Target: Adenylyl-sulfate kinase, MKGAPVIHIVGVCGSGKSTLARALIARGYQARQVSQEHSGVPDLWRWKRVPDALIFLDVSGEEARRRYPKLNLTDAYLLEERKRLAHARAHADCYILTDGLTPEEVARKALACLEKLGLKI

Starting antibody Fv (HC is the heavy chain, LC the light chain, each numbered sequentially): VH: QVQLKQSGAELVRPGASVKLSCKASGYNLTFYVMNWLKKRPGQGLEWIARIIPLLGEVYYNENFKDKATLTAEKSSSNVYMQLSSLTSEDSAVYFCARLSISTESGYYYAMDVWGTGTTVTVSS VL: DIVMTQSQKFMSTSGGDRVSITCKTSQNSKSYAAWFQQKPGQSPKLLIYSNSKRATGVSDRFTGSGSGTEFIFTISYAQSEDLADYFCHQSSPPSATFGAGTKLELK

The predicted pose of the binder on its target:
């Protein structure tokens, strides 16, 4: 049976990757988050499987700290994560800055982007 | 402590409607998918439908499309199922169950937390 | 739709024996199987997920195996508390499917 579109989600800690992944999986996509922000491999996001679309979720440090105060997400920590994400950022098919957005609004933006790419299901 | 608390037993007449509730506590309702299931004595579980509370989207078993309507109220952490045009065949125990999803592997994982069940009895 | 079939509606145990329940699917959904136990008046309890992984707090007497279209649930040493109904399950978007169940009873 032909599989649904393969979607990879990357972004810094606090950007909402897990929540978006759950929504896309529940909708029927083969979606997963990839721990690119913790990897020394610049293009981890495509190593085991090249996705049909790469979604990059972004968030300001201030907003990440507001969302997850117990994680101690310092600007220095997030800068290191952004360095590991540079390749993915340059290759993202969908870029979403999540500041000021609810999780539903992020999911709706991601779905709209996937539709423009011809990956609607 | 993660729990799904369901509303109490219902005794209803044929042709009526009933609305069952499932209250989630101990986790954020919008991070999971919720299923509703039917269990009649001597029979297996039947999957009725699932709701994605984050999006308000519902996916129905074709056999239940004209019977069940699912909604979610995110502010109260409740999921509801309305059953319409009740007949004796609708007499059953109805469960809500949350579906755990693996975001690293991209697959549905398991119905890991179940509600207590609501008995619906349709009597003429 | 995918049909999950548990060919035996009833199984008997004398206690201390190995009990195996097979669940077959009508087609390969590429989804994982789960196994549930249900006792009268109780909610189903997850025992096995991802074909072979035990849920938290579940005895190692319960095992799962198989893939594709055939899945097997085994109780290595059946005990009186294991007398229950057992169901296989698979979430296969857009739907979800359960086997009809197998009742384990005392011989």
């Amino acid at each position: 049976m032909k599989g649904a579109p393969v979607i990879h989600i990357v972004g810094v800690c606090g950007s909402g990757k897990s929540t978006l992944a759950r929504a896309l999986i529940a909708r029927g996509y083969q979606a997963r988050q990839v721990s690119q922000e913790h990897s020394g491999v610049p293009d981890l996001w495509r190593w085991k499987r090249v996705p049909d679309a790469l979604i990059f979720l972004d968030v300001s440090g201030e907003e990440a700290r507001r969302r997850y105060p117990k994680l101690n997400l310092t600007d220095a920590y997030l800068l290191e994560e952004r360095k590991r994400l540079a390749h993915a950022r340059a290759h993202a098919d969908c870029y979403i800055l999540t500041d000021g957005l609810t999780p539903e609004e992020v999911a709706r933006k991601a779905l709209a982007c996937l539709e423009k790419l011809g990956l609607k299901i | 402590q993660v729990q799904l608390k369901q509303s109490g037993a219902e005794l209803v007449r044929p042709g009526a409607s009933v609305k069952l509730s499932c209250k989630a506590s101990g986790y954020n309702l919008t991070f999971y998918v919720m299923n509703w299931l039917k269990k009649r004595p001597g029979q297996g579980l039947e999957w009725i439908a699932r709701i994605i509370p984050l999006l308000g989207e519902v996916y129905y078993n074709e056999n239940f499309k004209d019977k069940a309507t699912l909604t979610a109220e995110k502010s109260s952490s409740n999921v509801y199922m309305q059953l319409s045009s009740l007949t004796s065949e609708d007499s059953a125990v109805y469960f809500c169950a949350r579906l755990s999803i693996s975001t690293e592997s991209g697959y549905y994982y398991a119905m890991d937390v179940w509600g207590t069940g609501t008995t619906v009895t349709v009597s003429s | 739709d995918i049909v999950m079939t548990q060919s035996q509606k009833f199984m008997s145990t004398s206690g201390g024996d190995r009990v195996s329940i097979t669940c077959k699917t009508s087609q390969n959904s590429k989804s994982y199987a789960a196994w549930f136990q249900q006792k009268p008046g109780q909610s189903p309890k997850l025992l096995i997920y991802s074909n072979s992984k035990r849920a938290t707090g579940v005895s190692d007497r319960f095992t799962g195996s198989g893939s594709g279209t055939e899945f097997i649930f085994t109780i290595s040493y059946a005990q009186s508390e294991d007398l229950a109904d057992y169901f296989c399950h698979q979430s296969s978007p857009p739907s979800a499917t359960f086997g009809a169940g197998t009742k384990l009873e005392l011989k």

Every structure and outcome here is computed rather than measured, so real binding could turn out differently.

### Step 1: HC Glu57 to Ser

Glu57 sits in CDR-H2. In the starting design it packs on the target's Arg27 and forms salt bridges with the target's Arg27 and Arg108. The mutation puts a short, neutral side chain there.

It ranks far worse, so the baseline stays as it is. The model finds no reliable placement for the variant, so there are no new contacts to read. Ser has no charge to offer two arginines, which is a likely reason.

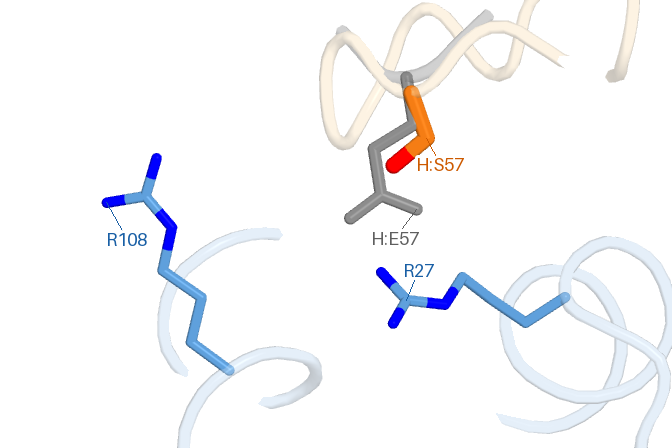
HC Glu57 to Ser, with the old side chain in gray, the new one in orange, and the target's Arg27 and Arg108 in blue. Only one of the repeated predictions is pictured each time, with dashes for its possible hydrogen bonds; the text goes by what most predictions agree on, which may be fewer bonds.

### Step 2: HC Phe31 to Leu, Ile52 to Arg, Tyr108 to Asp

Phe31 (CDR-H1) packs on the target's Thr19 and Arg22, and its backbone hydrogen-bonds to Arg22. Ile52 (CDR-H2) packs on the target's Ala26. Tyr108 (CDR-H3) also packs on Ala26, and its side chain hydrogen-bonds to the backbone of Ile25 and Ala26.

The trio is predicted to bind far worse, and the baseline is unchanged. Again the model can't settle on a pose. Two of the three mutations put a charge where an uncharged side chain was packing, which may be costly, but the step can't say which one does the damage.

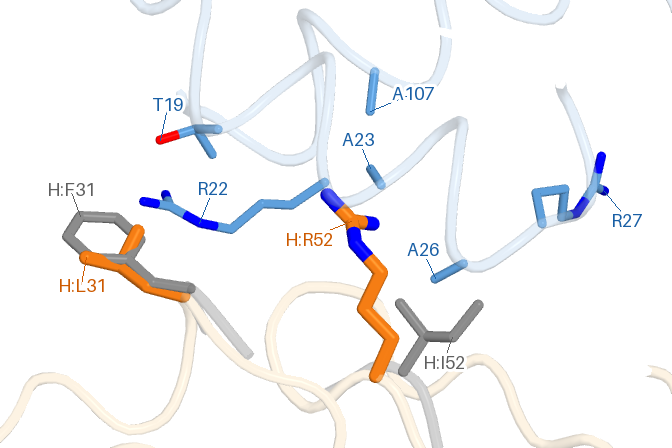
HC Ile52 to Arg and Phe31 to Leu, laid onto the earlier design's pose, near the target's Thr19, Arg22, Ala23, Ala26, Arg27 and Ala107.

### Step 3: HC Tyr32 to Leu, Thr103 to Val, Ser105 to Asp

Tyr32 (CDR-H1) has no steady contact with the target. Thr103 (CDR-H3) packs on the target's Ser18, Ala21, Arg22 and Gln33, and pairs backbone to backbone with Gln33. Ser105, also in CDR-H3, only grazes the target's Arg32.

This combination ranks better, and all three mutations go into the baseline. Val103 keeps all four packing contacts, though the backbone bond is absent from this model. Leu32 and Asp105 have no steady contact. Elsewhere, HC Leu54 now reaches the target's Ala23 and Ala107, and HC Ile52 reaches Arg27. Val is about Thr's size but less polar, which may suit a side chain that mainly packs; the gain still belongs to the group.

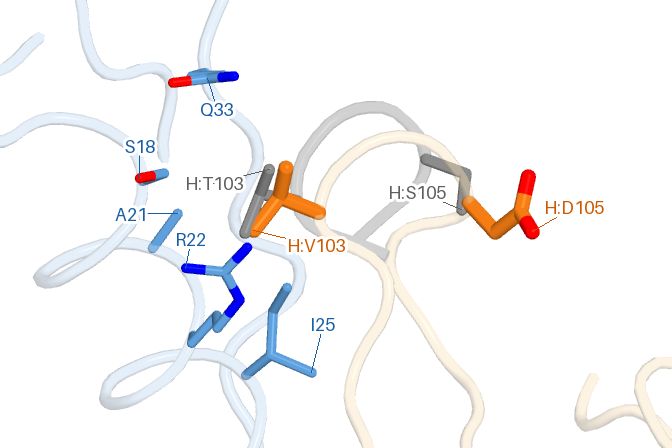
HC Thr103 to Val and Ser105 to Asp, with the target's Ser18, Ala21, Arg22, Ile25 and Gln33.

### Step 4: HC Tyr107 to Asn

Tyr107 is in CDR-H3. It hydrogen-bonds to the target's Gln30 and Arg49 and packs on Gln30.

Losing it is computed to be favorable, and Asn107 joins the baseline. Yet Asn107 makes no steady contact, and the only listed gain is HC Glu104 packing on the target's Gln33. The contacts don't really explain this improvement.

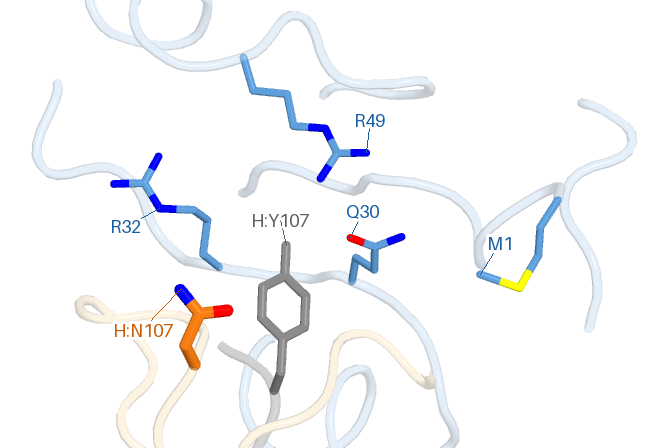
HC Tyr107 to Asn, with the target's Met1, Gln30, Arg32 and Arg49.

### Step 5: HC Phe31 to Tyr, Leu55 to Thr, Val103 to Met

In the current baseline, Phe31 packs on the target's Thr19 and Pro103, and Leu55 (CDR-H2) on Ala23 and Arg27. Val103 packs on Ser18, Ala21, Arg22 and Gln33, with the backbone pairing to Gln33 present again.

Together the mutations are expected to hurt badly, and none is kept. No dependable pose comes out. Met is longer than Val and Thr is more polar than Leu, so either could disturb the packing, but the step doesn't separate them.

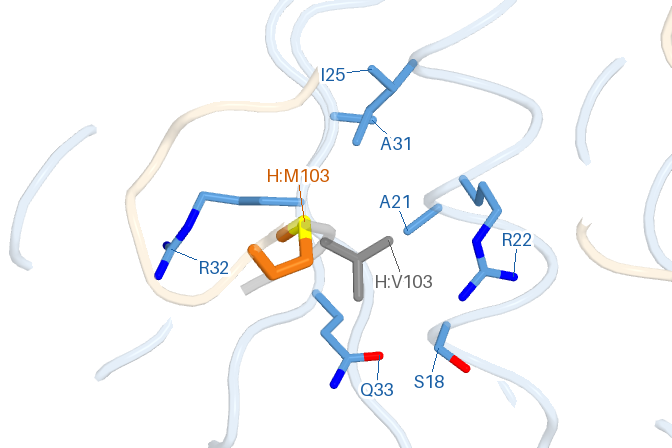
HC Val103 to Met, laid onto the earlier design's pose, with the target's Ser18, Ala21, Arg22, Ile25, Ala31, Arg32 and Gln33.

### Step 6: HC Glu57 to Asp

Back to Glu57, which now packs on the target's Arg27 and forms a salt bridge with it. Asp keeps the negative charge on a shorter side chain.

The variant ranks far worse, and Glu57 stays. Asp57 still forms the salt bridge but no longer packs on Arg27, and several neighboring contacts shift. Charge alone seems insufficient here; the extra length of Glu probably matters too.

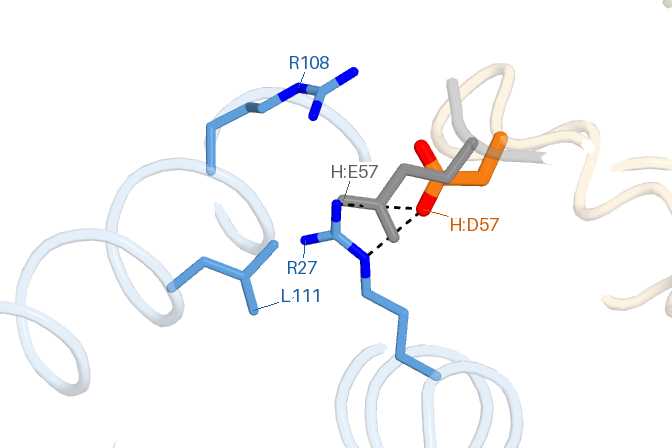
HC Glu57 to Asp, with the target's Arg27, Arg108 and Leu111.

### Step 7: HC Phe31 to Glu, Tyr59 to Gln, Tyr108 to Arg

Phe31 packs on the target's Thr19 and Pro103. Tyr59 (CDR-H2) packs on and hydrogen-bonds to the target's Arg27. Tyr108 no longer has a steady contact in this baseline.

The set is predicted to bind better, and all three mutations are carried forward. Glu31 packs on and hydrogen-bonds to Thr19 and adds a salt bridge with the target's Arg22. The Gln59 side chain hydrogen-bonds to the backbone of Ala26, while Arg108 on the HC touches nothing steadily. An acid facing Arg22 is a plausible contributor, though not an isolated one.

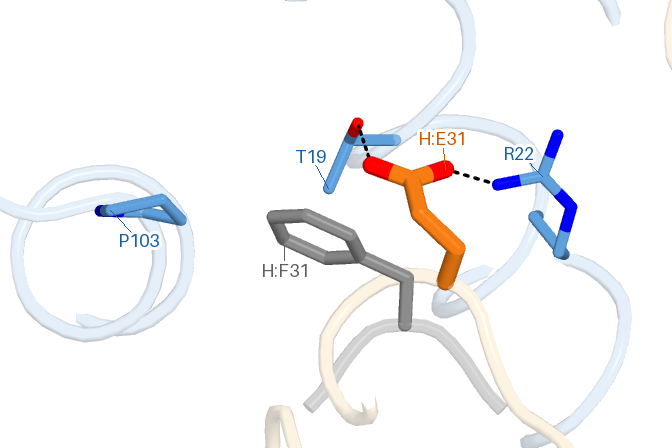
HC Phe31 to Glu, with the target's Thr19, Arg22 and Pro103.

### Step 8: HC Glu31 to Trp, HC Leu54 to His, LC Lys30 to Gln

Glu31 has the Thr19 and Arg22 contacts just described. Leu54 (CDR-H2) packs on the target's Thr19, Ala23, Pro103, Glu104 and Ala107. LC Lys30 (CDR-L1) has no steady contact.

This step is computed to be strongly unfavorable, and the baseline holds. The model gives no trustworthy pose. Trp can't replace the charge of Glu31, and His is more polar than Leu; either change could matter.

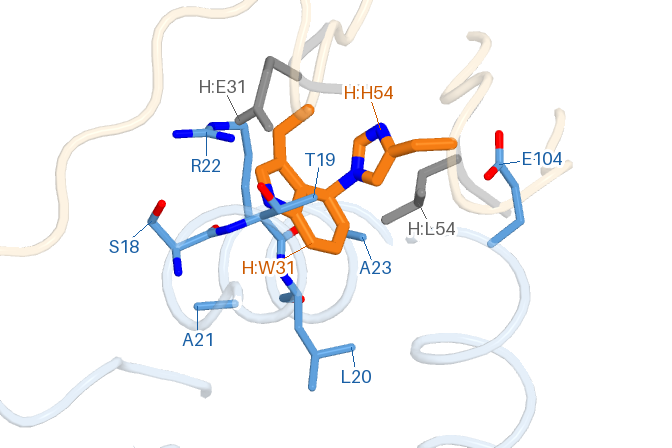
HC Leu54 to His and Glu31 to Trp, laid onto the earlier design's pose, with the target's Ser18, Thr19, Leu20, Ala21, Arg22, Ala23 and Glu104.

### Step 9: HC Val103 to Ile

Val103 packs on the target's Ser18, Ala21, Arg22 and Gln33 and keeps its backbone pairing with Gln33. Ile is larger by a single carbon.

Even so, it ranks far worse, and Val103 remains. Ile103 packs only on Ser18 and Arg22, and the backbone pairing is gone. The likely reading is that this spot has little room for added bulk.

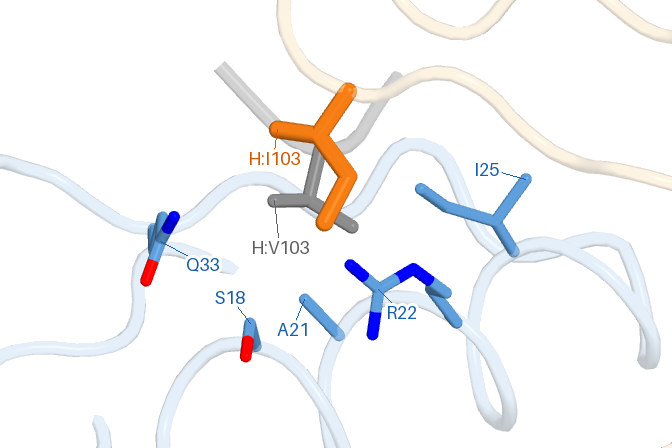
HC Val103 to Ile, with the target's Ser18, Ala21, Arg22, Ile25 and Gln33.

### Step 10: HC Ile101 to Thr

Ile101 (CDR-H3) packs on the target's Arg22, Ile25 and Ala26.

Thr is expected to hurt a great deal, so Ile101 stays. The variant has no confident placement. Thr is smaller and more polar, probably a poor substitute in a contact made purely by packing.

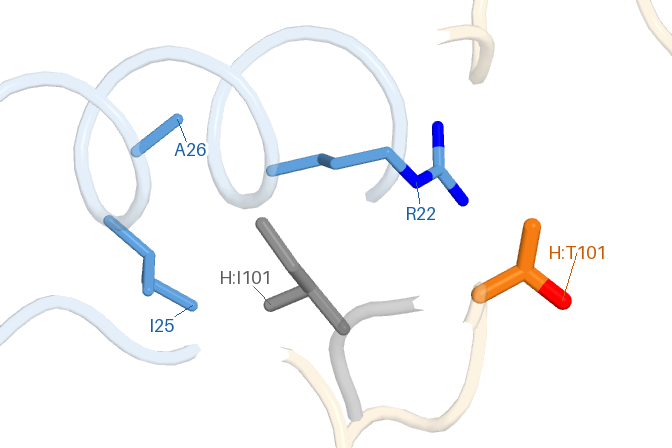
HC Ile101 to Thr, laid onto the earlier design's pose, with the target's Arg22, Ile25 and Ala26.

### Step 11: HC Ile52 to Arg, HC Asn107 to His, LC Lys30 to Asp

Ile52 packs on the target's Ala23, Ala26 and Arg27. HC Asn107 and LC Lys30 have no steady contact.

The combination is predicted to bind far worse, and nothing changes in the baseline. No pose can be trusted. Arg52 would bring positive charge toward the target's Arg27, a reasonable suspect, but the other two mutations aren't ruled out.

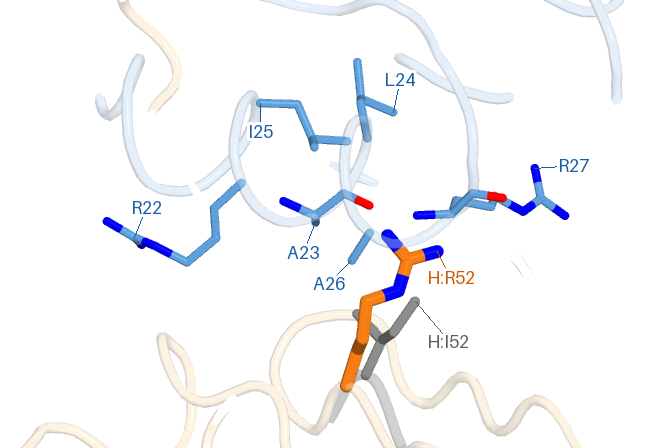
HC Ile52 to Arg, laid onto the earlier design's pose, with the target's Arg22, Ala23, Leu24, Ile25, Ala26 and Arg27.

### Step 12: HC Gln59 to Leu, Ile101 to Val, Asp105 to Glu

The Gln59 side chain hydrogen-bonds to the backbone of the target's Ala26. Ile101 packs on Arg22, Ile25 and Ala26. Asp105 has no steady contact.

The trio ranks far worse and is dropped. Leu59 can't make that hydrogen bond and touches nothing steadily; the smaller Val101 loses Ala26; Glu105 stays out of contact. Either loss might contribute.

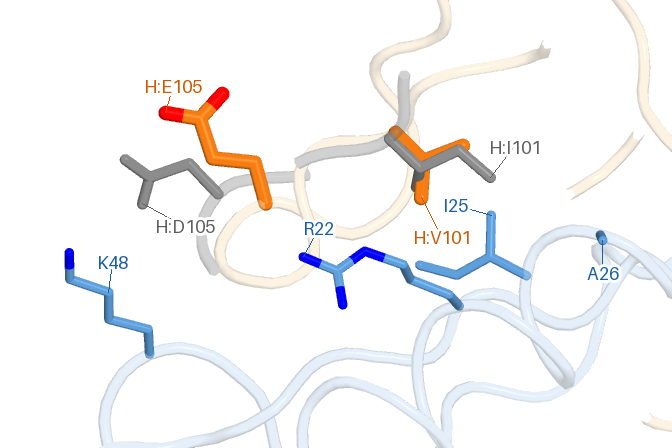
HC Ile101 to Val and Asp105 to Glu, with the target's Arg22, Ile25, Ala26 and Lys48.

### Step 13: HC Leu54 to Ile, HC Asn107 to Trp, LC Lys30 to Trp

Leu54 packs on the target's Thr19, Ala23, Pro103, Glu104 and Ala107. The other two positions still lack steady contacts.

This set is computed to be unfavorable, though less severely than many others, and the baseline stands. Ile54 loses Thr19 and Ala107, and HC Ile52 loses Ala23 and Arg27. Trp107 gains packing on the target's Gln30, while LC Trp30 only brushes Lys2. The differently branched Ile may fill the site less well than Leu.

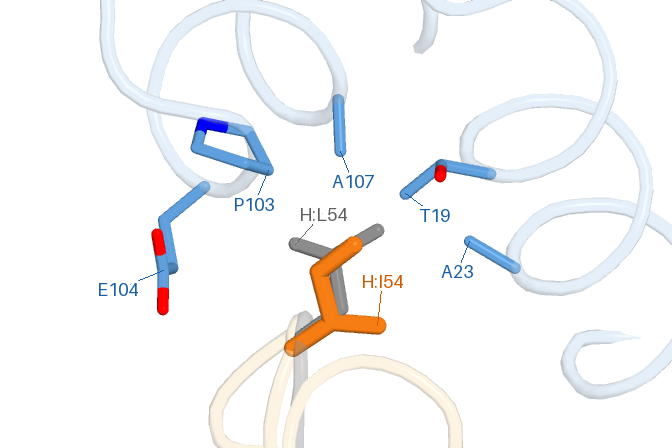
HC Leu54 to Ile, with the target's Thr19, Ala23, Pro103, Glu104 and Ala107.

### Step 14: HC Leu54 to Pro

Here Leu54, with the same five packing contacts, is changed on its own.

Pro ranks far worse, and Leu54 is retained. The model offers no reliable pose. Pro is smaller and more rigid, so it probably can't replace Leu's packing.

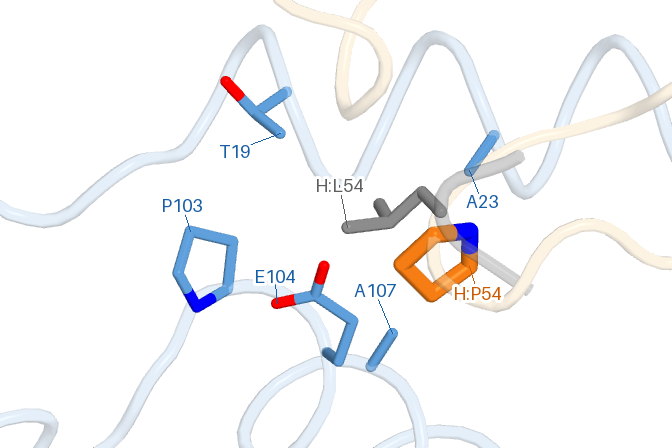
HC Leu54 to Pro, laid onto the earlier design's pose, with the target's Thr19, Ala23, Pro103, Glu104 and Ala107.

### The overall best

The best design is the baseline set at step 7, which ranks far better than the start. It carries seven HC mutations: Phe31 to Glu, Tyr32 to Leu, Tyr59 to Gln, Thr103 to Val, Ser105 to Asp, Tyr107 to Asn and Tyr108 to Arg.

Final design: VH: QVQLKQSGAELVRPGASVKLSCKASGYNLTELVMNWLKKRPGQGLEWIARIIPLLGEVQYNENFKDKATLTAEKSSSNVYMQLSSLTSEDSAVYFCARLSISVEDGNRYAMDVWGTGTTVTVSS VL: DIVMTQSQKFMSTSGGDRVSITCKTSQNSKSYAAWFQQKPGQSPKLLIYSNSKRATGVSDRFTGSGSGTEFIFTISYAQSEDLADYFCHQSSPPSATFGAGTKLELK

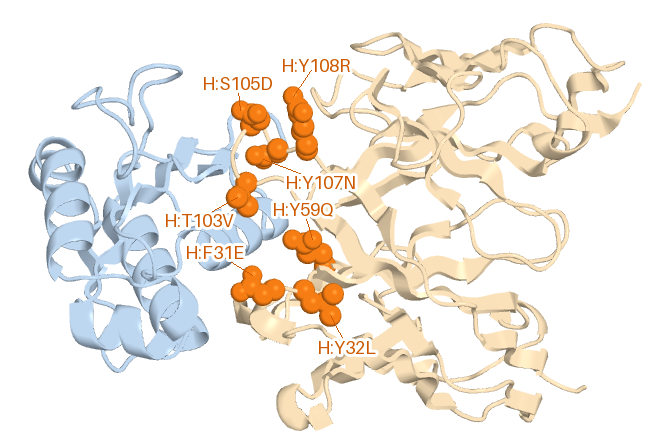
The whole final complex, target in pale blue and binder in pale orange, with the side chains that differ from the start as orange spheres.

### What this target wants from a binder

The predictions favor a heavy chain that combines snug nonpolar packing with acids facing the target's arginines. The clearest case is HC 57, which wants Glu: Ser and Asp each fail alone. HC 103 favors Val, since Ile alone is one carbon too many and Met fails in company. HC 101 favors Ile; Thr fails alone, and Val fails within a group. HC 54 favors Leu, with Pro failing alone and His and Ile losing in groups.

Other lessons are softer. Glu31 and Gln59 arrive together in a better-ranked set, with contacts that make sense, but neither is tested alone. Ile52 looks worth keeping, as Arg appears there only in two failed groups. At HC 107, Asn outranks Tyr even without a steady contact, so more contacts don't guarantee a better rank. LC Lys30 changes only within losing groups, so it teaches little.

Things to avoid, then, are shortening or neutralizing Glu57, enlarging Val103, and trading the nonpolar side chains at 54 and 101 for smaller or more polar ones.